Target, a transferase: MITEPDWNGRSSNPNGIVNIGENTKIRELVIINKPTEHETYIGNNCYLMNRCFVGHDCRIGNNVQLNPGCSVAGFVTINDYSCIGMNASIHQHSKIGKCCLIGAGSFFKGETPSGITWGGVPAKPIKVNNIGIERSDLSNNEKELIIHNAKLFIDRFKTSSNI

Starting binder, a 93-residue minibinder: QKKFSDDQRKALEEFLDFMKDFIKDFSKFYDNASSKEYDERLSAFRAKAQELLEKLKEKGITAKDLLDFLSENVDEGNYAFNIMLDFLAEFAN

Computed backbone of the complex, before any changes:
Amino acid sequence: MITEPDWNGRSSNPNGIVNIGENTKIRELVIINKPTEHETYIGNNCYLMNRCFVGHDCRIGNNVQLNPGCSVAGFVTINDYSCIGMNASIHQHSKIGKCCLIGAGSFFKGETPSGITWGGVPAKPIKVNNIGIERSDLSNNEKELIIHNAKLFIDRFKTSSNI
Amino acid sequence: QKKFSDDQRKALEEFLDFMKDFIKDFSKFYDNASSKEYDERLSAFRAKAQELLEKLKEKGITAKDLLDFLSENVDEGNYAFNIMLDFLAEFAN
């Protein structure tokens, strides 16, 4: 379950920790790598489903779902209430906001604001993740701000891309 | 677009300068910081953000007004900007 980071001959930091929060469920054949720097962190109430991989030095927040076979590379941040789809791949150093959905089989690289549904290879923003935002336990004020900002992001993406 | 008084605009520009500094500083330390260093630095930014947000609130600027202003000047897709939304949520009415 917890293993060494075997990337380009790198090894774990002997003083580094793997920190897993309360009520987090870890299913069969999940692999979590030790950190190369300070910490591989997984928060509370997460659901790590079968065969998912969590790379070294990740920071995964609370109430995150990693669906079967998804791969999260090193130094990735996934914030609260986000869901990574079955067999999706998250590129190293990516930063994913709250209440995001990365569609099954997608390849995500980069940063995303909270509240966005992404899909494809390479992943592109599809829409505001209204269902994911509403199902979260975030305050109504935070939900409203996330939705407002997510709409601005989607609208700007649509304006800047080919029709 | 909402028009702001000169006094409101000065406060908004002060927050924008802070936000640009936060984005720059965040990108330098986040991947290499321990959880303790991250929490300490974020706490300091949070304290300054709360101070500036209180000034904006005193001048009648809503969280929505601030977000619209920032989106014209900062990439909404930037992850550090989205961390700032947590600070805003505390001061929204």
């Amino acid at each position: 379950m917890i293993t060494e980071p075997d990337w380009n001959g790198r090894s774990s930091n002997p003083n580094g920790i793997v920190n897993i929060g309360e009520n987090t469920k870890i299913r069969e054949l999940v692999i979590i790598n030790k950190p190369t720097e300070h910490e591989t962190y997984i928060g509370n109430n997460c659901y790590l489903m079968n065969r998912c991989f969590v790379g070294h030095d990740c920071r995964i927040g609370n109430n995150v779902q990693l669906n079967p076979g998804c791969s999260v590379a090193g130094f990735v941040t996934i914030n609260d209430y986000s869901c990574i789809g079955m067999n999706a791949s998250i590129h190293q150093h990516s930063k994913i906001g709250k209440c995001c959905l990365i569609g099954a089989g997608s390849f995500f690289k980069g940063e995303t604001p909270s509240g966005i549904t992404w899909g494809g290879v390479p992943a592109k923003p599809i829409k505001v993740n209204n269902i994911g935002i509403e199902r979260s336990d975030l305050s109504n004020n935070e939900k409203e701000l996330i939705i407002h900002n997510a709409k601005l992001f989607i609208d700007r993406f649509k304006t800047s891309s080919n029709i | 677009q909402k028009k702001f008084s000169d006094d409101q605009r000065k406060a908004l520009e002060e927050f924008l300068d802070f936000m640009k500094d936060f984005i720059k500083d965040f990108s330098k330390f986040y991947d290499n910081a321990s959880s303790k260093e991250y929490d300490e630095r974020l706490s300091a930014f949070r304290a300054k953000a709360q101070e500036l947000l209180e000034k904006l609130k005193e001048k009648g600027i809503t969280a929505k007004d601030l977000l619209d202003f920032l989106s014209e000047n900062v990439d909404e897709g930037n992850y550090a900007f989205n961390i700032m939304l947590d600070f805003l949520a505390e001061f929204a009415n």

The site has two parts. One is a patch of target loops that includes H38, T77, N79, H93, K95, K98 and E111 to S114. The other is a helical stretch from N141 to R156. The binder meets the loops with the region around its residues 30 to 35 and the start of its fourth helix, while its third helix and the rest of the fourth face the helical stretch.

All structures and effects here come from a predictive model, and real binding may differ. Each round mutates the template, meaning the best design so far.

## Round 1: S35P

Binder S35, at the start of the second helix, hydrogen-bonds to target E39. S35P is predicted to strengthen binding greatly, and the mutant becomes the template.

The proline gives up that bond and rests against target H38. Elsewhere, binder Y30 gains a backbone hydrogen bond to target R59, binder S71 reaches target L152, and binder D75 pairs with target R156. Proline suits the first turn of a helix and probably steadies this corner.

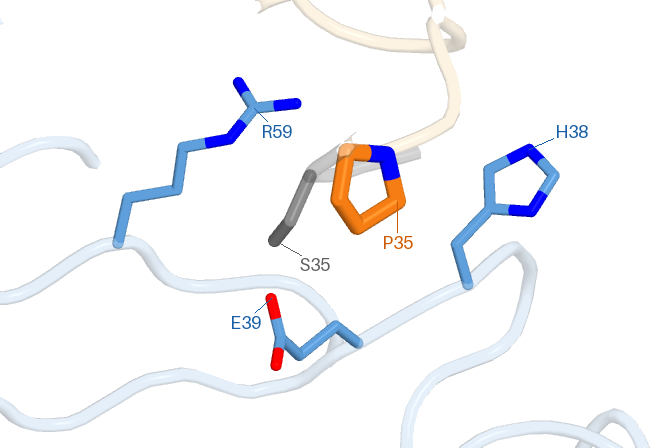
S35P beside target H38, E39 and R59, with the old side chain gray, the new one orange and target residues blue. Here and below, any dashes link polar atoms that lie close in one sampled model; the discussion ignores those that don't recur across predictions.

## Round 2: G77A

Binder G77, in the loop before the fourth helix, only grazes target E111, T112, P113 and F153. With G77A, predicted affinity falls sharply.

The model finds no reliable placement for the binder, so there are no new contacts to read. Glycine permits turns that other residues resist, and a methyl group may strain the loop in this particular sequence.

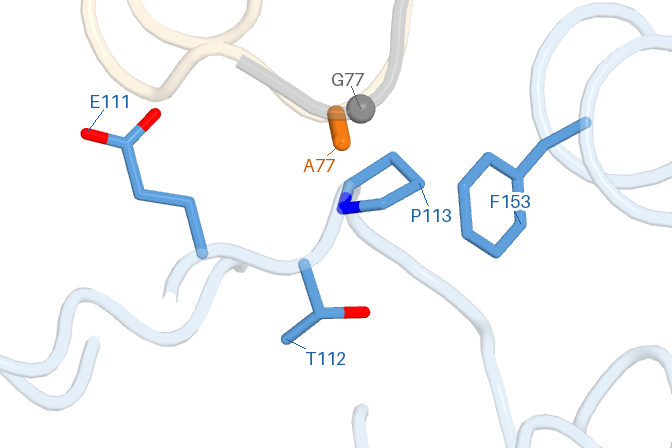
G77A with target E111, T112, P113 and F153.

## Round 3: F26V+K64L+S71A+E76P

Binder F26 lies against target K95, K64 against target H148, and S71 against target L152. Binder E76 only brushes target P113, N149, L152, F153 and R156. The combination is predicted to be beneficial, and all four mutations enter the template.

P76 nestles against target L152, F153 and R156 and makes a backbone hydrogen bond to N149. A71 keeps the L152 contact and adds a backbone bond to R156. L64 stays on H148, while V26 has no lasting contact. Binder N82 gains a hydrogen bond to target S114, although the salt bridge from binder D75 disappears. Closer nonpolar packing on the target helix may explain the gain, but this round cannot apportion the credit.

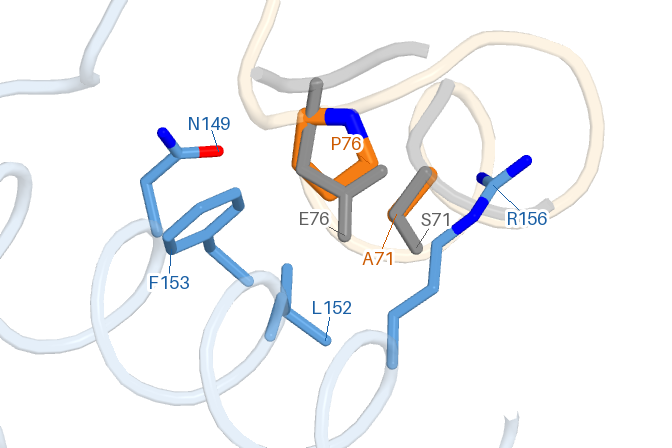
E76P and S71A with target N149, L152, F153 and R156.

## Round 4: D86E

Binder D86, in the fourth helix, forms a salt bridge with target K98 and sits near the like charge of target E142. D86E leaves predicted binding essentially unchanged, and the template keeps aspartate.

Glutamate adds packing against K98 but has the same attraction and the same repulsion. The charge seems to matter more than the length of the side chain carrying it.

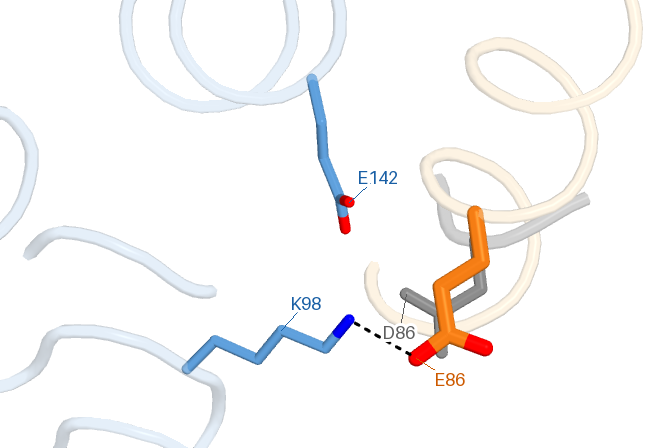
D86E with target K98 and E142.

## Round 5: L85F

Binder L85, also in the fourth helix, leans on target L145 and I146. The L85F mutant is less likely to bind, by the model, and is set aside.

The ring touches I146 and N149 but leaves L145, and binder A71 loses target L152. New contacts from binder L67 and N93 do not compensate. A broad, rigid ring probably fits this nonpolar patch less well than a branched aliphatic chain.

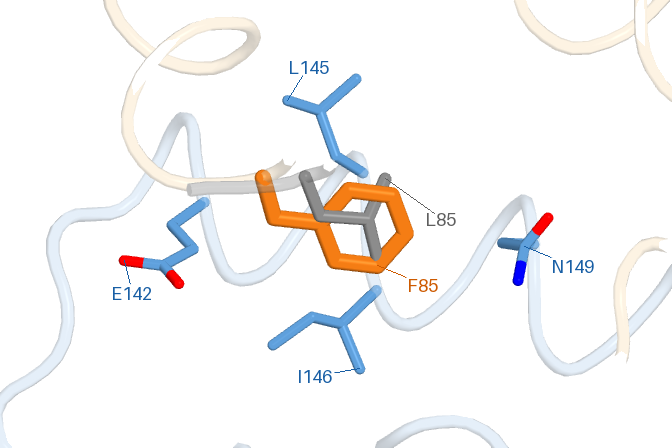
L85F with target E142, L145, I146 and N149.

## Round 6: A63I+D68I+P76Q+L85Y

Binder A63 skims target L145, and D68 hydrogen-bonds to target H148. Binder P76 lies on target L152, F153 and R156 with its backbone bonded to N149, and L85 covers target L145 and I146. Predicted binding is greatly reduced, so none of the four is kept.

No dependable complex emerges. Isoleucine cannot make the aspartate's side-chain hydrogen bond, glutamine loosens the loop, and tyrosine puts another ring at 85. Any of these could contribute, as could the added bulk at 63.

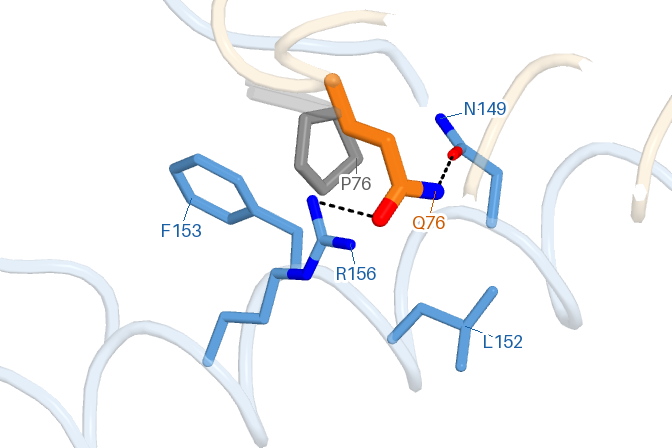
P76Q with target N149, L152, F153 and R156.

## Round 7: Y79E

Binder Y79, at the start of the fourth helix, hydrogen-bonds to target N79, packs against target K95 and E111, and has a backbone bond to E111. Y79E is predicted to be strongly deleterious.

Glutamate retains the K95 contact and the backbone bond, but loses the bond to N79 and places a negative charge beside E111. That repulsion and the loss of the hydroxyl-bearing ring likely outweigh any attraction to the lysine.

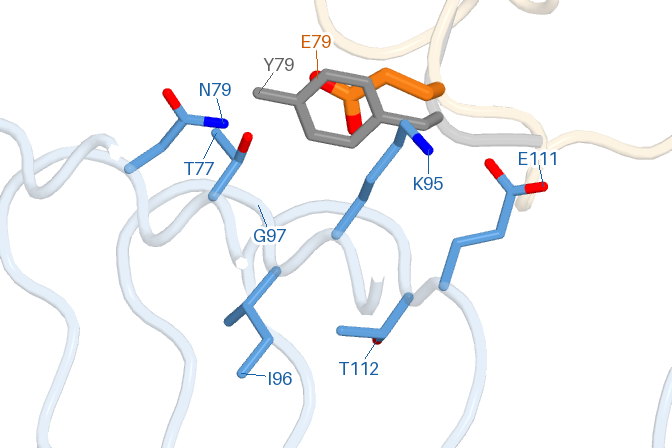
Y79E with target T77, N79, K95, I96, G97, E111 and T112.

## Round 8: A71Y

Binder A71, in the third helix, touches target L152 and makes a backbone hydrogen bond to target R156. Predicted affinity falls steeply with A71Y, and alanine stays.

The tyrosine keeps both interactions, packs on R156, and adds hydrogen bonds to R156 and the L152 backbone. These contacts do not explain the result, which shows that a busier interface need not be a more favorable one.

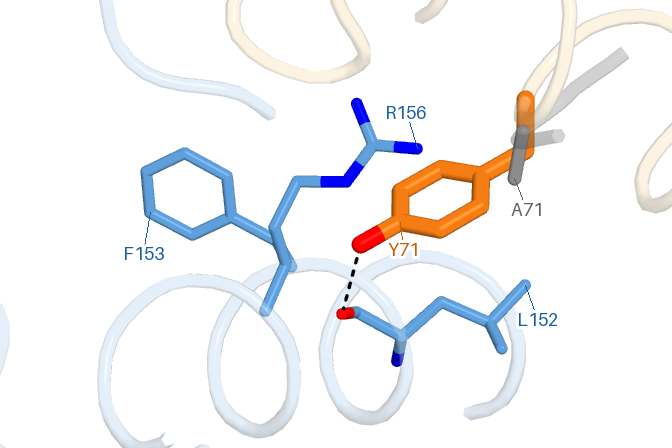
A71Y with target L152, F153 and R156.

## Round 9: D75N+G77A+L85I+L88M

Binder D75 and G77 make only glancing contacts, D75 with target F153 and R156, and G77 with target E111 to P113 and F153. Binder L85 and L88 both rest on target L145, with L85 also on I146. Together the mutations are predicted to be neutral, and the template stands.

N75 remains peripheral, A77 packs on target F153, I85 meets L145 and N149, and M88 holds L145. Binder P76 loses its bond to N149 and its contact with L152. The aliphatic replacements appear to preserve the nonpolar patch. Since G77A is tolerated here, its effect evidently depends on the surrounding sequence, which differs from round 2 at several positions.

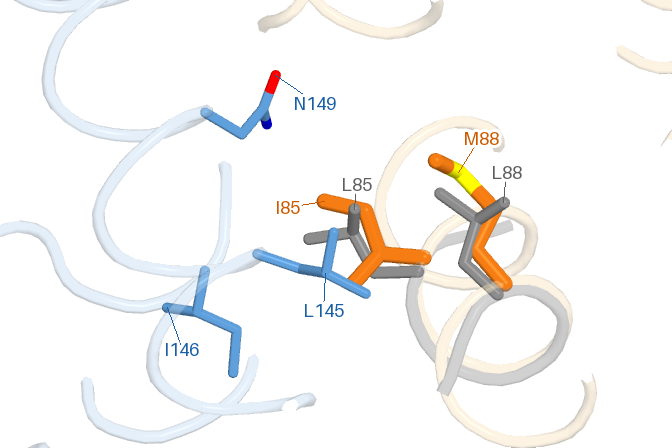
L85I and L88M with target L145, I146 and N149.

## Round 10: L64F

Binder L64, in the third helix, lies against target H148. L64F makes little difference to predicted affinity and is not carried forward.

Phenylalanine spreads across target E144, L145 and H148. This position seems to have room for a ring without rewarding the wider contact.

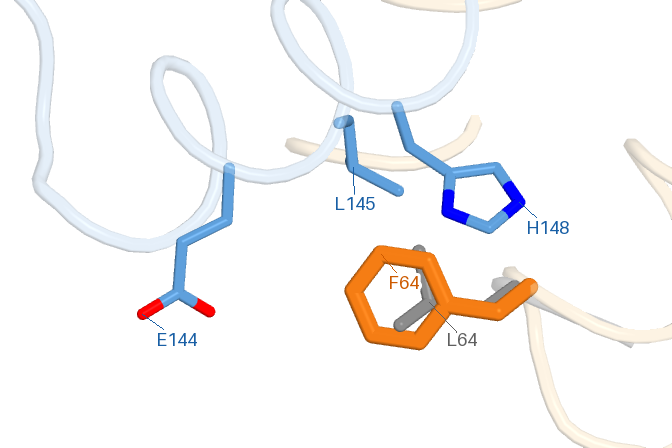
L64F with target E144, L145 and H148.

## Round 11: P76E

Binder P76 sits on target L152, F153 and R156, its backbone bonded to N149. Restoring the original glutamate with P76E is predicted to weaken binding, so proline remains.

E76 forms a salt bridge with R156 and still touches F153, but loses L152 and the N149 bond. Binder A71 and L85 also slip off target L152 and L145, respectively. This reversal isolates one mutation from round 3 and suggests that proline's rigidity and packing are worth more than the ion pair.

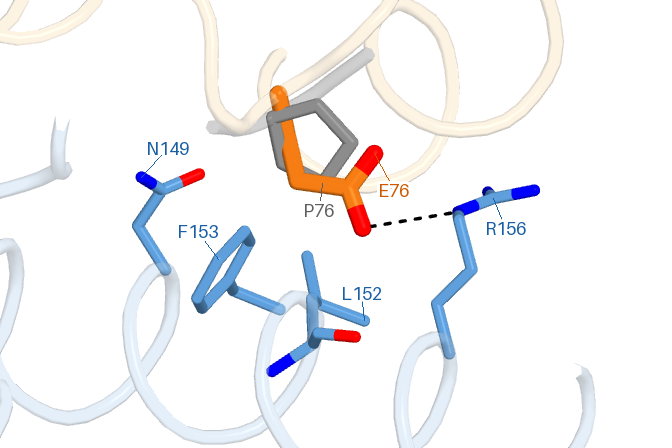
P76E with target N149, L152, F153 and R156.

## Round 12: N78S

Binder N78, just before the fourth helix, hardly touches target E111. With N78S, predicted binding is reduced.

Serine is equally distant, and the only contact lost is between binder S34 and target H38. The interface offers little explanation, though asparagine may help shape the binder's own loop.

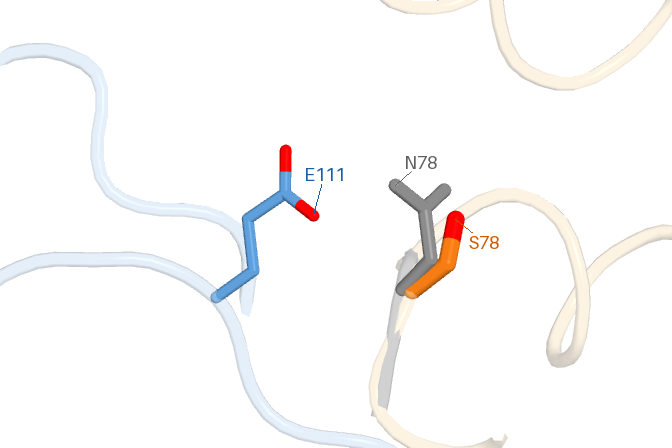
N78S with target E111.

## Round 13: Y30Q+A33S+G77A+D86E

Binder Y30 packs against target K95, and D86 pairs with target K98. Binder A33 grazes target H38, as G77 does target E111 to P113 and F153. By the model, this variant is far less likely to bind, and the template is retained.

Q30 trades the K95 contact for a hydrogen bond to target T77, and S33 gains a backbone bond to target R59. E86 keeps the salt bridge. A77 meets F153, while binder P76 loses L152 and F153 and binder A71 loses L152. Lost packing may be responsible. D86E alone is neutral, making it the least likely cause, but no single mutation can be blamed.

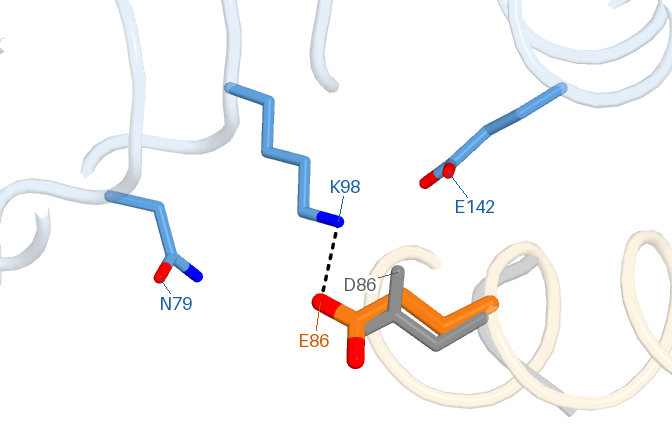
D86E with target N79, K98 and E142.

## Round 14: A33F

Binder A33, in the loop between the first two helices, has only a faint contact with target H38. A33F is predicted to weaken binding severely.

The ring merely brushes H38 and R59, and binder D31 loses its contact with target F75. A large nonpolar group with no pocket to fill may disturb the loop, although the contacts say little about why the drop is so large.

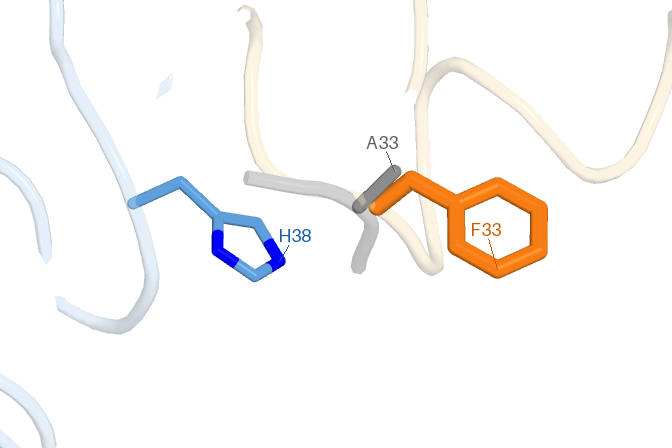
A33F beside target H38.

## Round 15: S34V+Y79F+D86N+L88I

Binder S34 touches target H38, and Y79 engages target N79, K95 and E111. Binder D86 pairs with target K98, and L88 rests on target L145. Predicted affinity falls a long way, and the mutations are dropped.

V34 draws away from H38. F79 packs on K95 and I96 and keeps the backbone bond to E111, but has no hydroxyl for target N79. N86 replaces the salt bridge with a hydrogen bond, while I88 stays on L145. The weakened polar anchors are plausible causes, though neither change is tested alone.

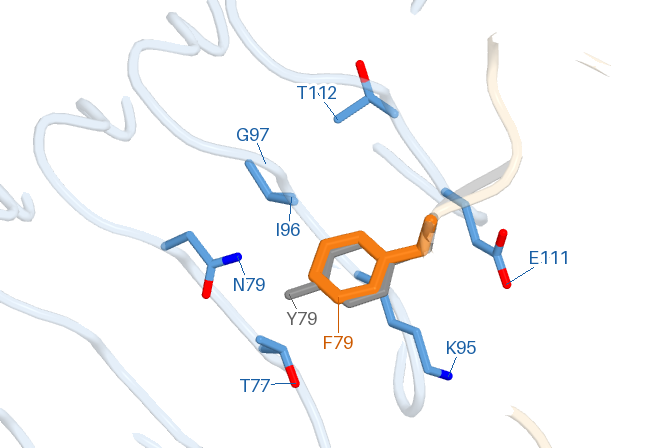
Y79F with target T77, N79, K95, I96, G97, E111 and T112.

## What the target favors

The best design is the template from round 3, carrying F26V+S35P+K64L+S71A+E76P. Its interface is modelled with confidence, and its predicted binding is far stronger than that of the starting binder.

Final binder: QKKFSDDQRKALEEFLDFMKDFIKDVSKFYDNASPKEYDERLSAFRAKAQELLEKLKEKGITALDLLDFLAENVDPGNYAFNIMLDFLAEFAN

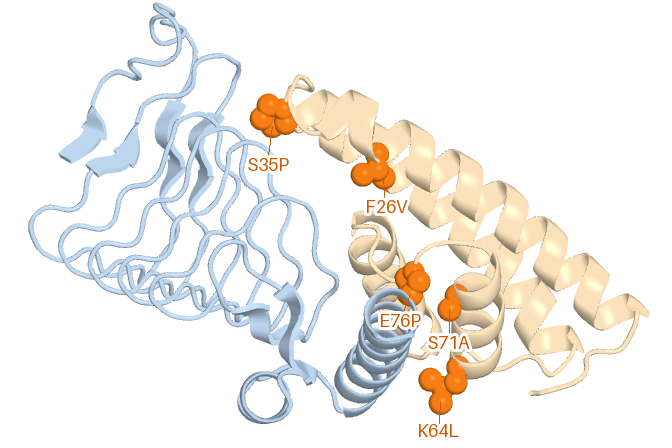
The final complex, with the target pale blue, the binder pale orange and side chains that differ from the start as orange spheres.

On the target's loops, the predictions favor proline at binder position 35 against H38 and E39, and tyrosine at 79 to pack on K95 and bond to N79. Either acid serves at 86, opposite K98. Binder Y30, D31, N32 and N82 also hold this side, though none is tested alone.

Along the target's helix, the predictions favor compact nonpolar side chains: alanine at binder position 71 on L152, proline at 76 on L152, F153 and R156, and aliphatic residues at 85 and 88 around L145. Leucine or phenylalanine suits 64, near the bond from binder D68 to target H148. In the binder's loop, N78 is preferred to serine, and glycine is the safer choice at 77.

The model disfavors aromatic rings at binder positions 33, 71 and 85, and glutamate at 76 or 79. Here, an added hydrogen bond or salt bridge does not by itself raise predicted affinity, especially when it displaces close packing.